User: The target is NADH-flavin reductase from Lactobacillaceae.

Target sequence: MKLFILGATGRTGQELVRQALSDGHEVVAYVRSPEKLNSQEKLTIIQGTLEETTKLQQAMMSCDAVLVALGNPIKDSSADLFASFMPQLIKIMRLAAVSRIIVLSSLGTGETIRNVTYPYKIGVQTFLKGNQADHEKGERHLIASNLNWTLVYPGPLFDGPKTEHPLVRNAASGYKMPGAPRTNRADVAAVMLSQLNREESYQQKLLMCSKQKK

Starting minibinder: EDEIDEIYAFFIGKVEKNPEAFDEKMLEAFKNKDFMRALFKDLDKIGKLFMSGKITDDELDKALEKLAKESGFFDEEFLEFLMFLLYIIKPPY

This is the structural model for those sequences.
């Protein structure tokens, strides 16, 4: 497939690019800081901002799917990144005739608060509140769209290798994610890529982690 | 040092904005700056060992269990969450 990737310079985004190319996909990485990515076969690096809508649309044309791995650090919640960008992205996707999108969120955002337990639930309600509020606002637009979206909600993110069997559960099942489950960014990328052609994931919210507590 | 003090200031600031999320014993422990600084230093050391690959997942779990027992206030799940919070507050770039 030809994949349009936002957030490709972030730690999860770099895993997405690496794994997508290794799986034989073509990648269009639309980034502000192209120097953070190395040139590779089947990788097109396009420098641009999220406000350059014509450039975004042109870069997305001929792509089969959009992957979004834009990160919001806790300390830097200064922008309404998802709340303001998501409606624009939906318009651009319609103009480019691209209907498949997979968005990285975080466990506890929006309705997935019902899927968290102590102590992570306290963390969401206190330390993570601002960052997840922006994500929820942006995600609400996507959920209300007619796009073939999938939202992925990992537990706390760490660097580490892919694992053999990351846990994946549909949020609608009512599954309660125990504790503060460690989640490797490599597994997030693998799970996101695994959903590309999985129609069962269309318009679904997926919980995930790398290691589950006993 | 200065990093731990910044982490504590961020942490206690968030706690004070949402005190209803915590019980009285936890709030008392959080306000003990010397105790919390020592705890954050231990968690930072453990977290760096884990993220550098020097300890396994099982060794991390045992280290958190030991620290929870020594603290007398926090269980290992809350300490793991605190370790995660340290990682987010000071990302490696």
């Amino acid at each position: 497939m030809k994949l349009f990737i936002l957030g490709a310079t972030g730690r999860t985004g770099q895993e997405l690019v690496r794994q997508a190319l290794s799986d034989g996909h073509e990648v269009v990485a639309y980034v502000r800081s192209p120097e953070k990515l190395n040139s590779q076969e089947k990788l097109t690096i396009i420098q641009g901002t999220l406000e350059e809508t014509t450039k975004l649309q042109q870069a997305m044309m001929s792509c089969d799917a959009v992957l979004v791995a834009l990160g919001n650090p806790i300390k830097d919640s200064s922008a309404d990144l998802f709340a303001s960008f998501m409606p624009q992205l939906i318009k651009i996707m319609r103009l480019a005739a691209v209907s498949r999108i997979i968005v990285l969120s975080s466990l506890g955002t929006g309705e997935t608060i019902r899927n968290v337990t102590y102590p992570y639930k306290i963390g969401v309600q206190t330390f993570l509140k601002g960052n997840q509020a922006d994500h929820e606002k942006g995600e609400r637009h996507l959920i209300a769209s007619n796009l073939n979206w999938t939202l992925v909600y990992p537990g706390p993110l760490f660097d580490g290798p892919k694992t053999e069997h990351p846990l994946v559960r549909n949020a609608a099942s009512g599954y309660k994610m125990p504790g503060a489950p460690r989640t490797n960014r490599a597994d997030v990328a693998a799970v996101m890529l695994s959903q590309l052609n999985r129609e069962e994931s269309y318009q679904q919210k997926l919980l995930m982690c790398s290691k589950q507590k006993k | 040092e200065d990093e731990i003090d910044e982490i504590y200031a961020f942490f206690i600031g968030k706690v004070e904005k949402n005190p209803e999320a915590f019980d009285e014993k936890m709030l008392e422990a959080f306000k003990n700056k010397d105790f919390m600084r020592a705890l954050f230093k231990d968690l930072d050391k453990i977290g760096k060992l884990f993220m550098s690959g020097k300890i396994t997942d099982d060794e991390l779990d045992k280290a958190l269990e030991k620290l929870a027992k020594e603290s007398g206030f926090f269980d290992e799940e809350f300490l793991e969450f605190l370790m995660f919070l340290l990682y987010i507050i000071k990302p490696p770039y």

All structures and binding effects here are predicted rather than measured, and may be mistaken.

Is L60A/F81D in the binder harmful or helpful to the complex?

Reply: Very harmful, the predictions say. In the parent sequence, L60 in helix 4 rests against target R182, and F81 in helix 5 covers target P119, Y120, G123 and F127. The mutant has no reliable pose. Shrinking one contact and putting charge on a nonpolar patch could both contribute.

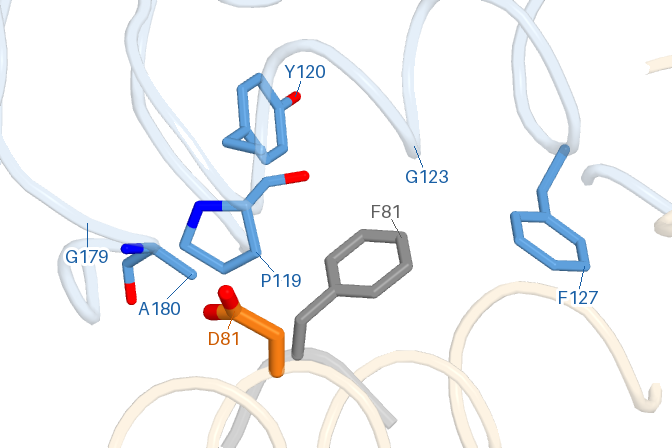
F81D overlaid on the parent's pose near target P119, Y120, G123 and F127, with the old side chain gray, the new orange and the target blue. Each close-up shows one of several predicted models, with close polar atoms joined by dashes; the text counts only contacts that most of the models share.

User: I'm tempted to drop D57A/F84G. Would I miss a better binder?

Reply: No, predicted binding falls sharply, and no dependable pose emerges. Alanine cannot keep helix 4's salt bridge from D57 to target K211. Glycine removes the F84 ring from target P156 and F158, and may loosen helix 5.

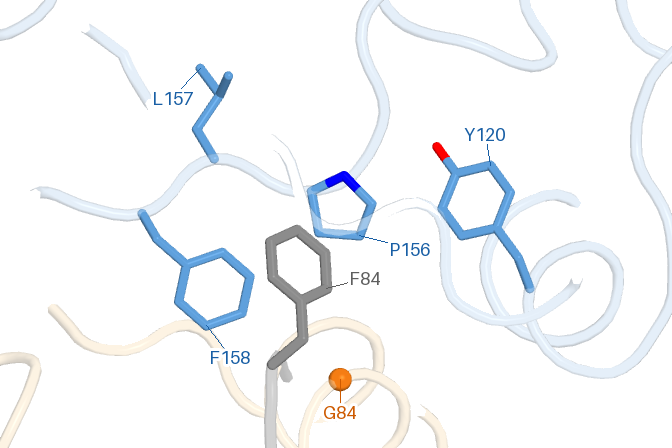
F84G beside target P156, L157 and F158.

User: Would K14Q/Y87G outcompete the parent sequence?

Reply: Probably not; they are predicted to be evenly matched. In helix 1, Q14 touches target F127 as lysine did. Glycine in helix 5 gives up Y87's hydrogen bonds to target R11, D159 and R185, so those seem dispensable here.

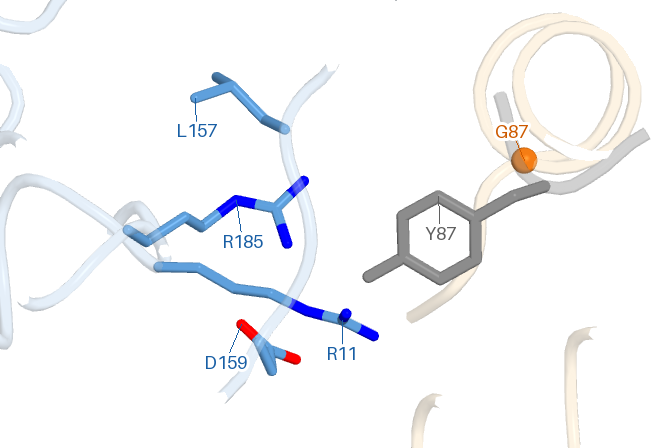
Y87G near target R11, D159 and R185.

User: Is the effect of F11L/P91I on affinity enhancing, neutral or detrimental?

Reply: Neutral, as modelled. Leucine keeps helix 1's contact with target F127, suggesting a ring is optional at position 11. In the tail, I91 leans on target R11, which proline only grazed, without evident benefit.

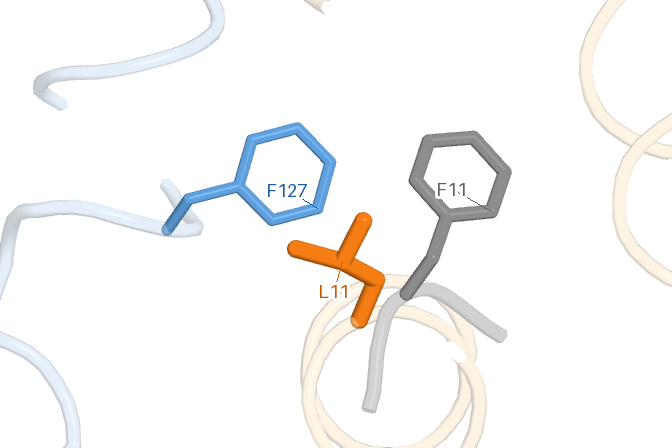
F11L next to target F127.

User: Should I anticipate weaker binding from F50Y?

Reply: No, comparable binding is expected. This helix 3 ring still lies against target R182 and now reaches target F158, but the added hydroxyl finds no hydrogen bond across the interface.

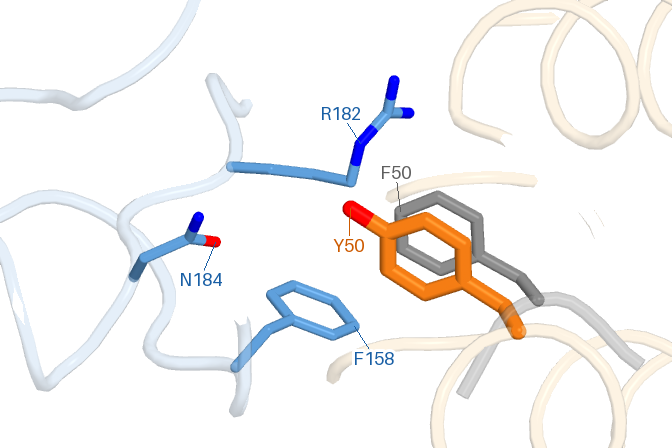
F50Y with target F158, R182 and N184.

User: Does L60D do anything to binding?

Reply: Yes, it is predicted to weaken it, leaving the pose uncertain. An acid near target R182 might look attractive, but leucine's nonpolar packing against that arginine apparently matters more.

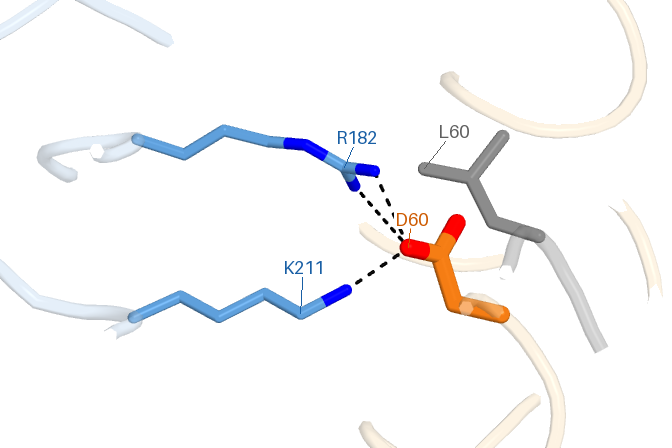
L60D near target R182 and K211.

User: Does D61E help or harm the complex?

Reply: It harms it in the predictions. D61 in helix 4 forms salt bridges with target R182 and K211, while glutamate holds no lasting contact. The charge is unchanged, so the extra length probably misplaces it.

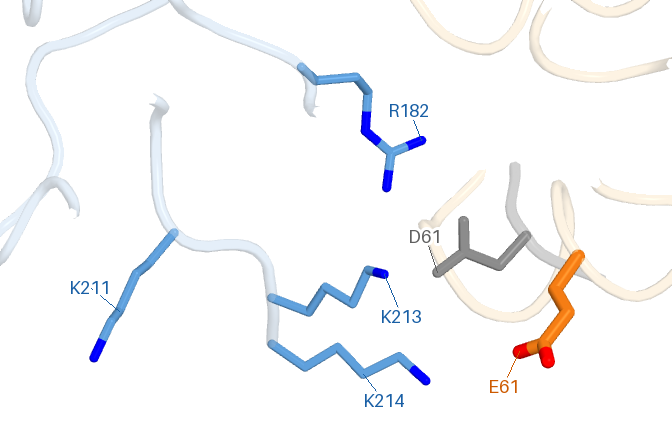
D61E among target R182, K211 and K213.

User: Would skipping F10W/M51N mean overlooking a better binder?

Reply: Yes, it is predicted to bind better, and becomes the parent sequence. In helix 1, tryptophan settles against target F127, which F10 only brushed. In helix 3, methionine's contact with target F158 gives way to asparagine's hydrogen bonds with target D159, including its backbone. Either mutation could account for the gain.

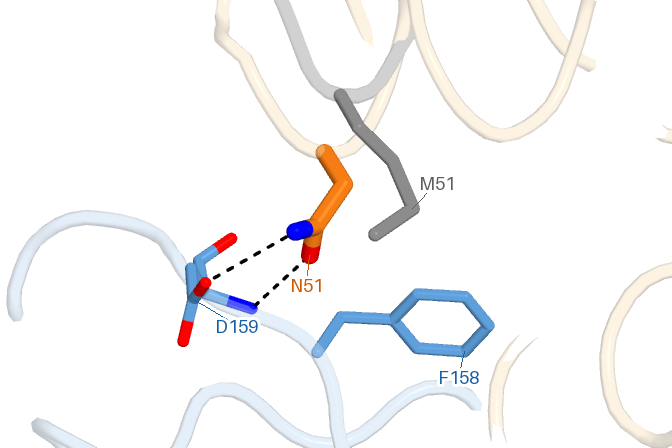
M51N beside target F158 and D159.

User: Would D57A/Y93H beat this new parent sequence for the target?

Reply: Probably not; predicted binding is similar. Alanine loses D57's salt bridge, now with target R182, and neither residue at terminal position 93 makes steady contact. That points to F84G as the likelier problem in D57A/F84G, although the parent differed.

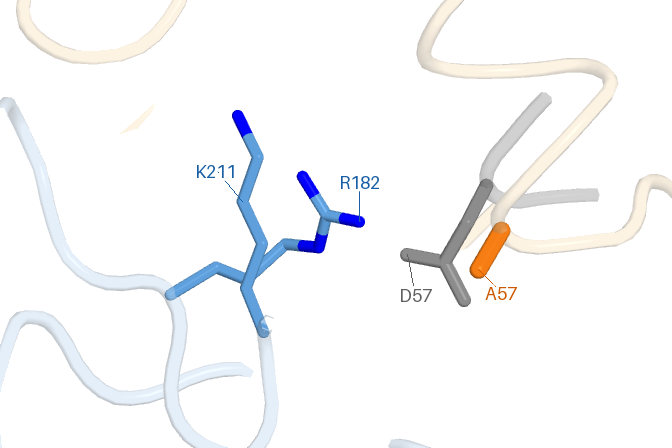
D57A near target R182 and K211.

User: How would you classify the effect of E80M on affinity?

Reply: Detrimental, by prediction. Methionine in helix 5 touches target F158, A180 and R182, but forfeits E80's salt bridge to R182. Binder N51 and D75 also lose hydrogen bonds. Charge pairing seems more valuable here than extra packing.

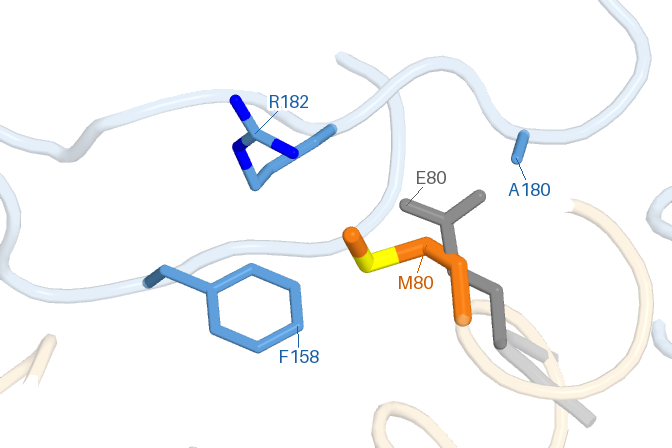
E80M with target F158, A180 and R182.

User: Would you expect P91Y to bind less well?

Reply: No, better binding is expected, and the mutation is carried forward. Proline hardly reached target R11, whereas Y91 hydrogen-bonds to it through the binder backbone. Isoleucine also replaced proline without a gain, alongside F11L, so tyrosine may position the tail particularly well.

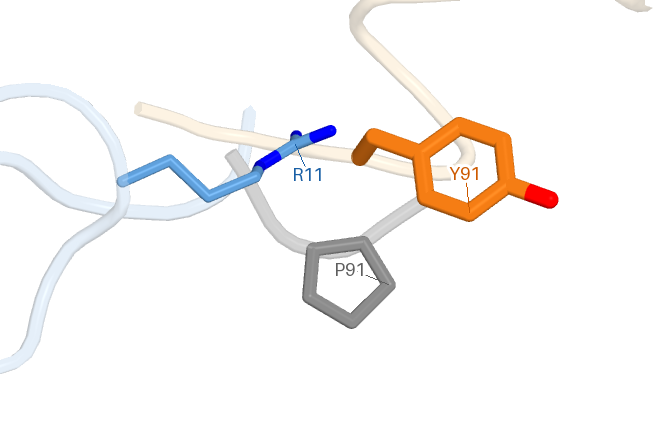
P91Y next to target R11.

User: Does L64T/F81L change binding at all?

Reply: Yes, it strengthens predicted binding, and both mutations join the parent sequence. Position 64 in helix 4 stays marginal, skimming target K213 instead of R182. L81 meets target P119 and G123, where phenylalanine met Y120, G123 and F127, and binder Y87 gains a hydrogen bond to target R185. Helix 5 may sit better, but neither mutation is tested alone.

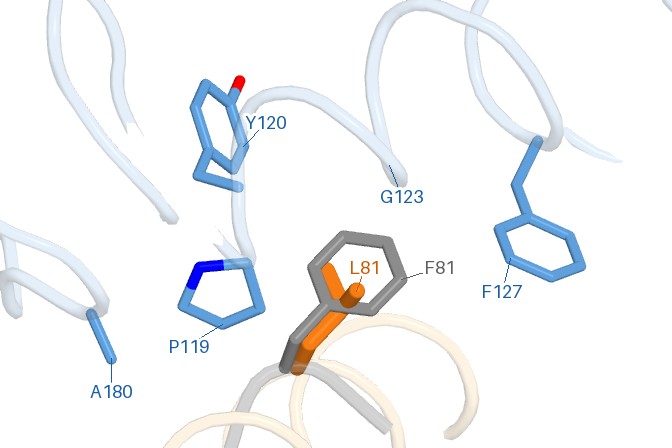
F81L among target P119, Y120, G123 and F127.

User: Is L60K helpful or harmful?

Reply: It is predicted to be severely harmful. Lysine still lies against target R182, but brings positive charge close to it and to target K213. Binder F50 and N51 lose their hold on target F158 too. Since aspartate also hurt, this position appears to need a nonpolar side chain.

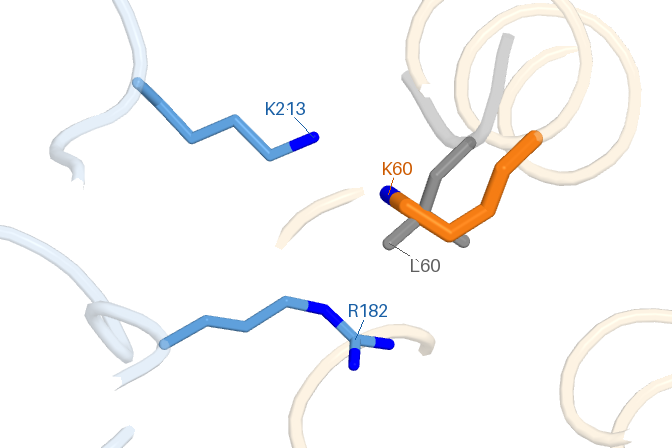
L60K near target R182 and K213.

User: If I leave out N51K/E76I, am I losing a better binder?

Reply: No, modelled binding declines. K51 forms a salt bridge with target D159, but loses asparagine's hydrogen bond to that backbone and approaches the positive target R11. In helix 5, isoleucine drops E76's contact with target K213. Both changes could be costly.

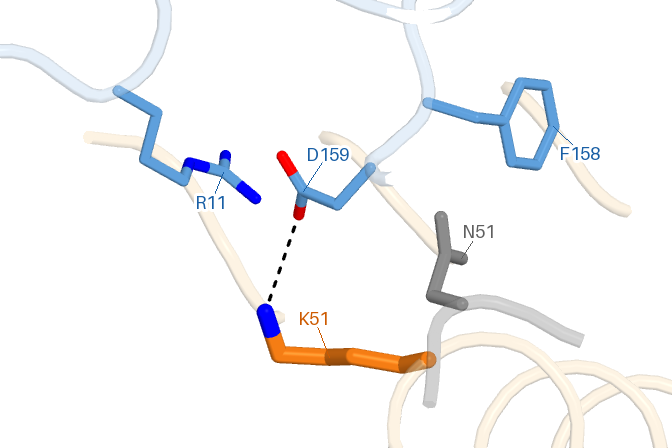
N51K with target R11, F158 and D159.

User: Would K14L/A21F outcompete the parent sequence?

Reply: Plausibly yes; predicted binding improves, so both are kept. L14 extends lysine's contact with target F127 to T126. In the loop after helix 1, F21 lies against target I122 and Q125, where alanine scarcely touched I122 and T126. Broader nonpolar coverage probably helps, though the credit cannot be divided.

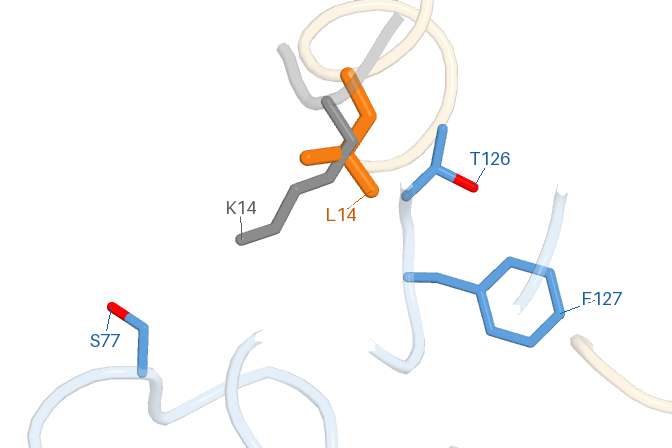
K14L beside target T126 and F127.

User: Which design comes out best, and what does this target want?

Reply: The best carries F10W/K14L/A21F/M51N/L64T/F81L/P91Y. It is predicted to bind far better than the starting design, with a confidently modelled interface.

Final sequence: EDEIDEIYAWFIGLVEKNPEFFDEKMLEAFKNKDFMRALFKDLDKIGKLFNSGKITDDELDKATEKLAKESGFFDEEFLELLMFLLYIIKYPY

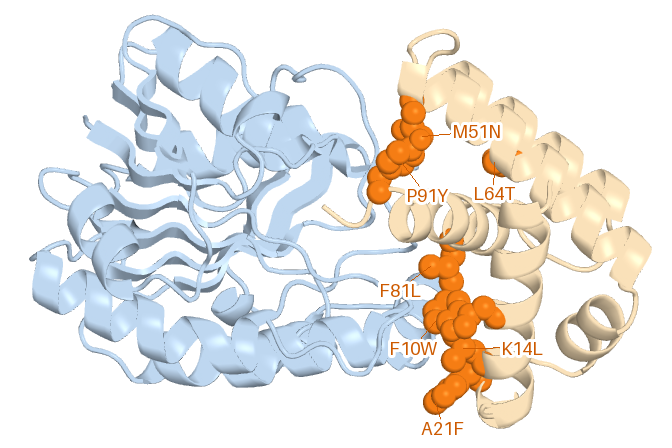
The final complex, with the target pale blue, the binder pale orange and the mutated side chains as orange spheres.

The predictions favor nonpolar coverage of the target's surface from P119 to F127, supplied by binder W10, L14, F21 and L81, with F84 reaching target P156 through F158. Around target R182, K211 and K213, they favor leucine at binder position 60, flanked by the short acid D61 and by E80. Binder N51 suits the target's D159 backbone, and Y91 suits the tail beside target R11. Binder positions 11, 50, 57, 87 and 93 tolerate the substitutions tried.

They disfavor either charge at binder position 60, a longer acid at 61 and methionine at 80. Aspartate at 81, glycine at 84 and lysine at 51 also look risky, though each appears only alongside another mutation.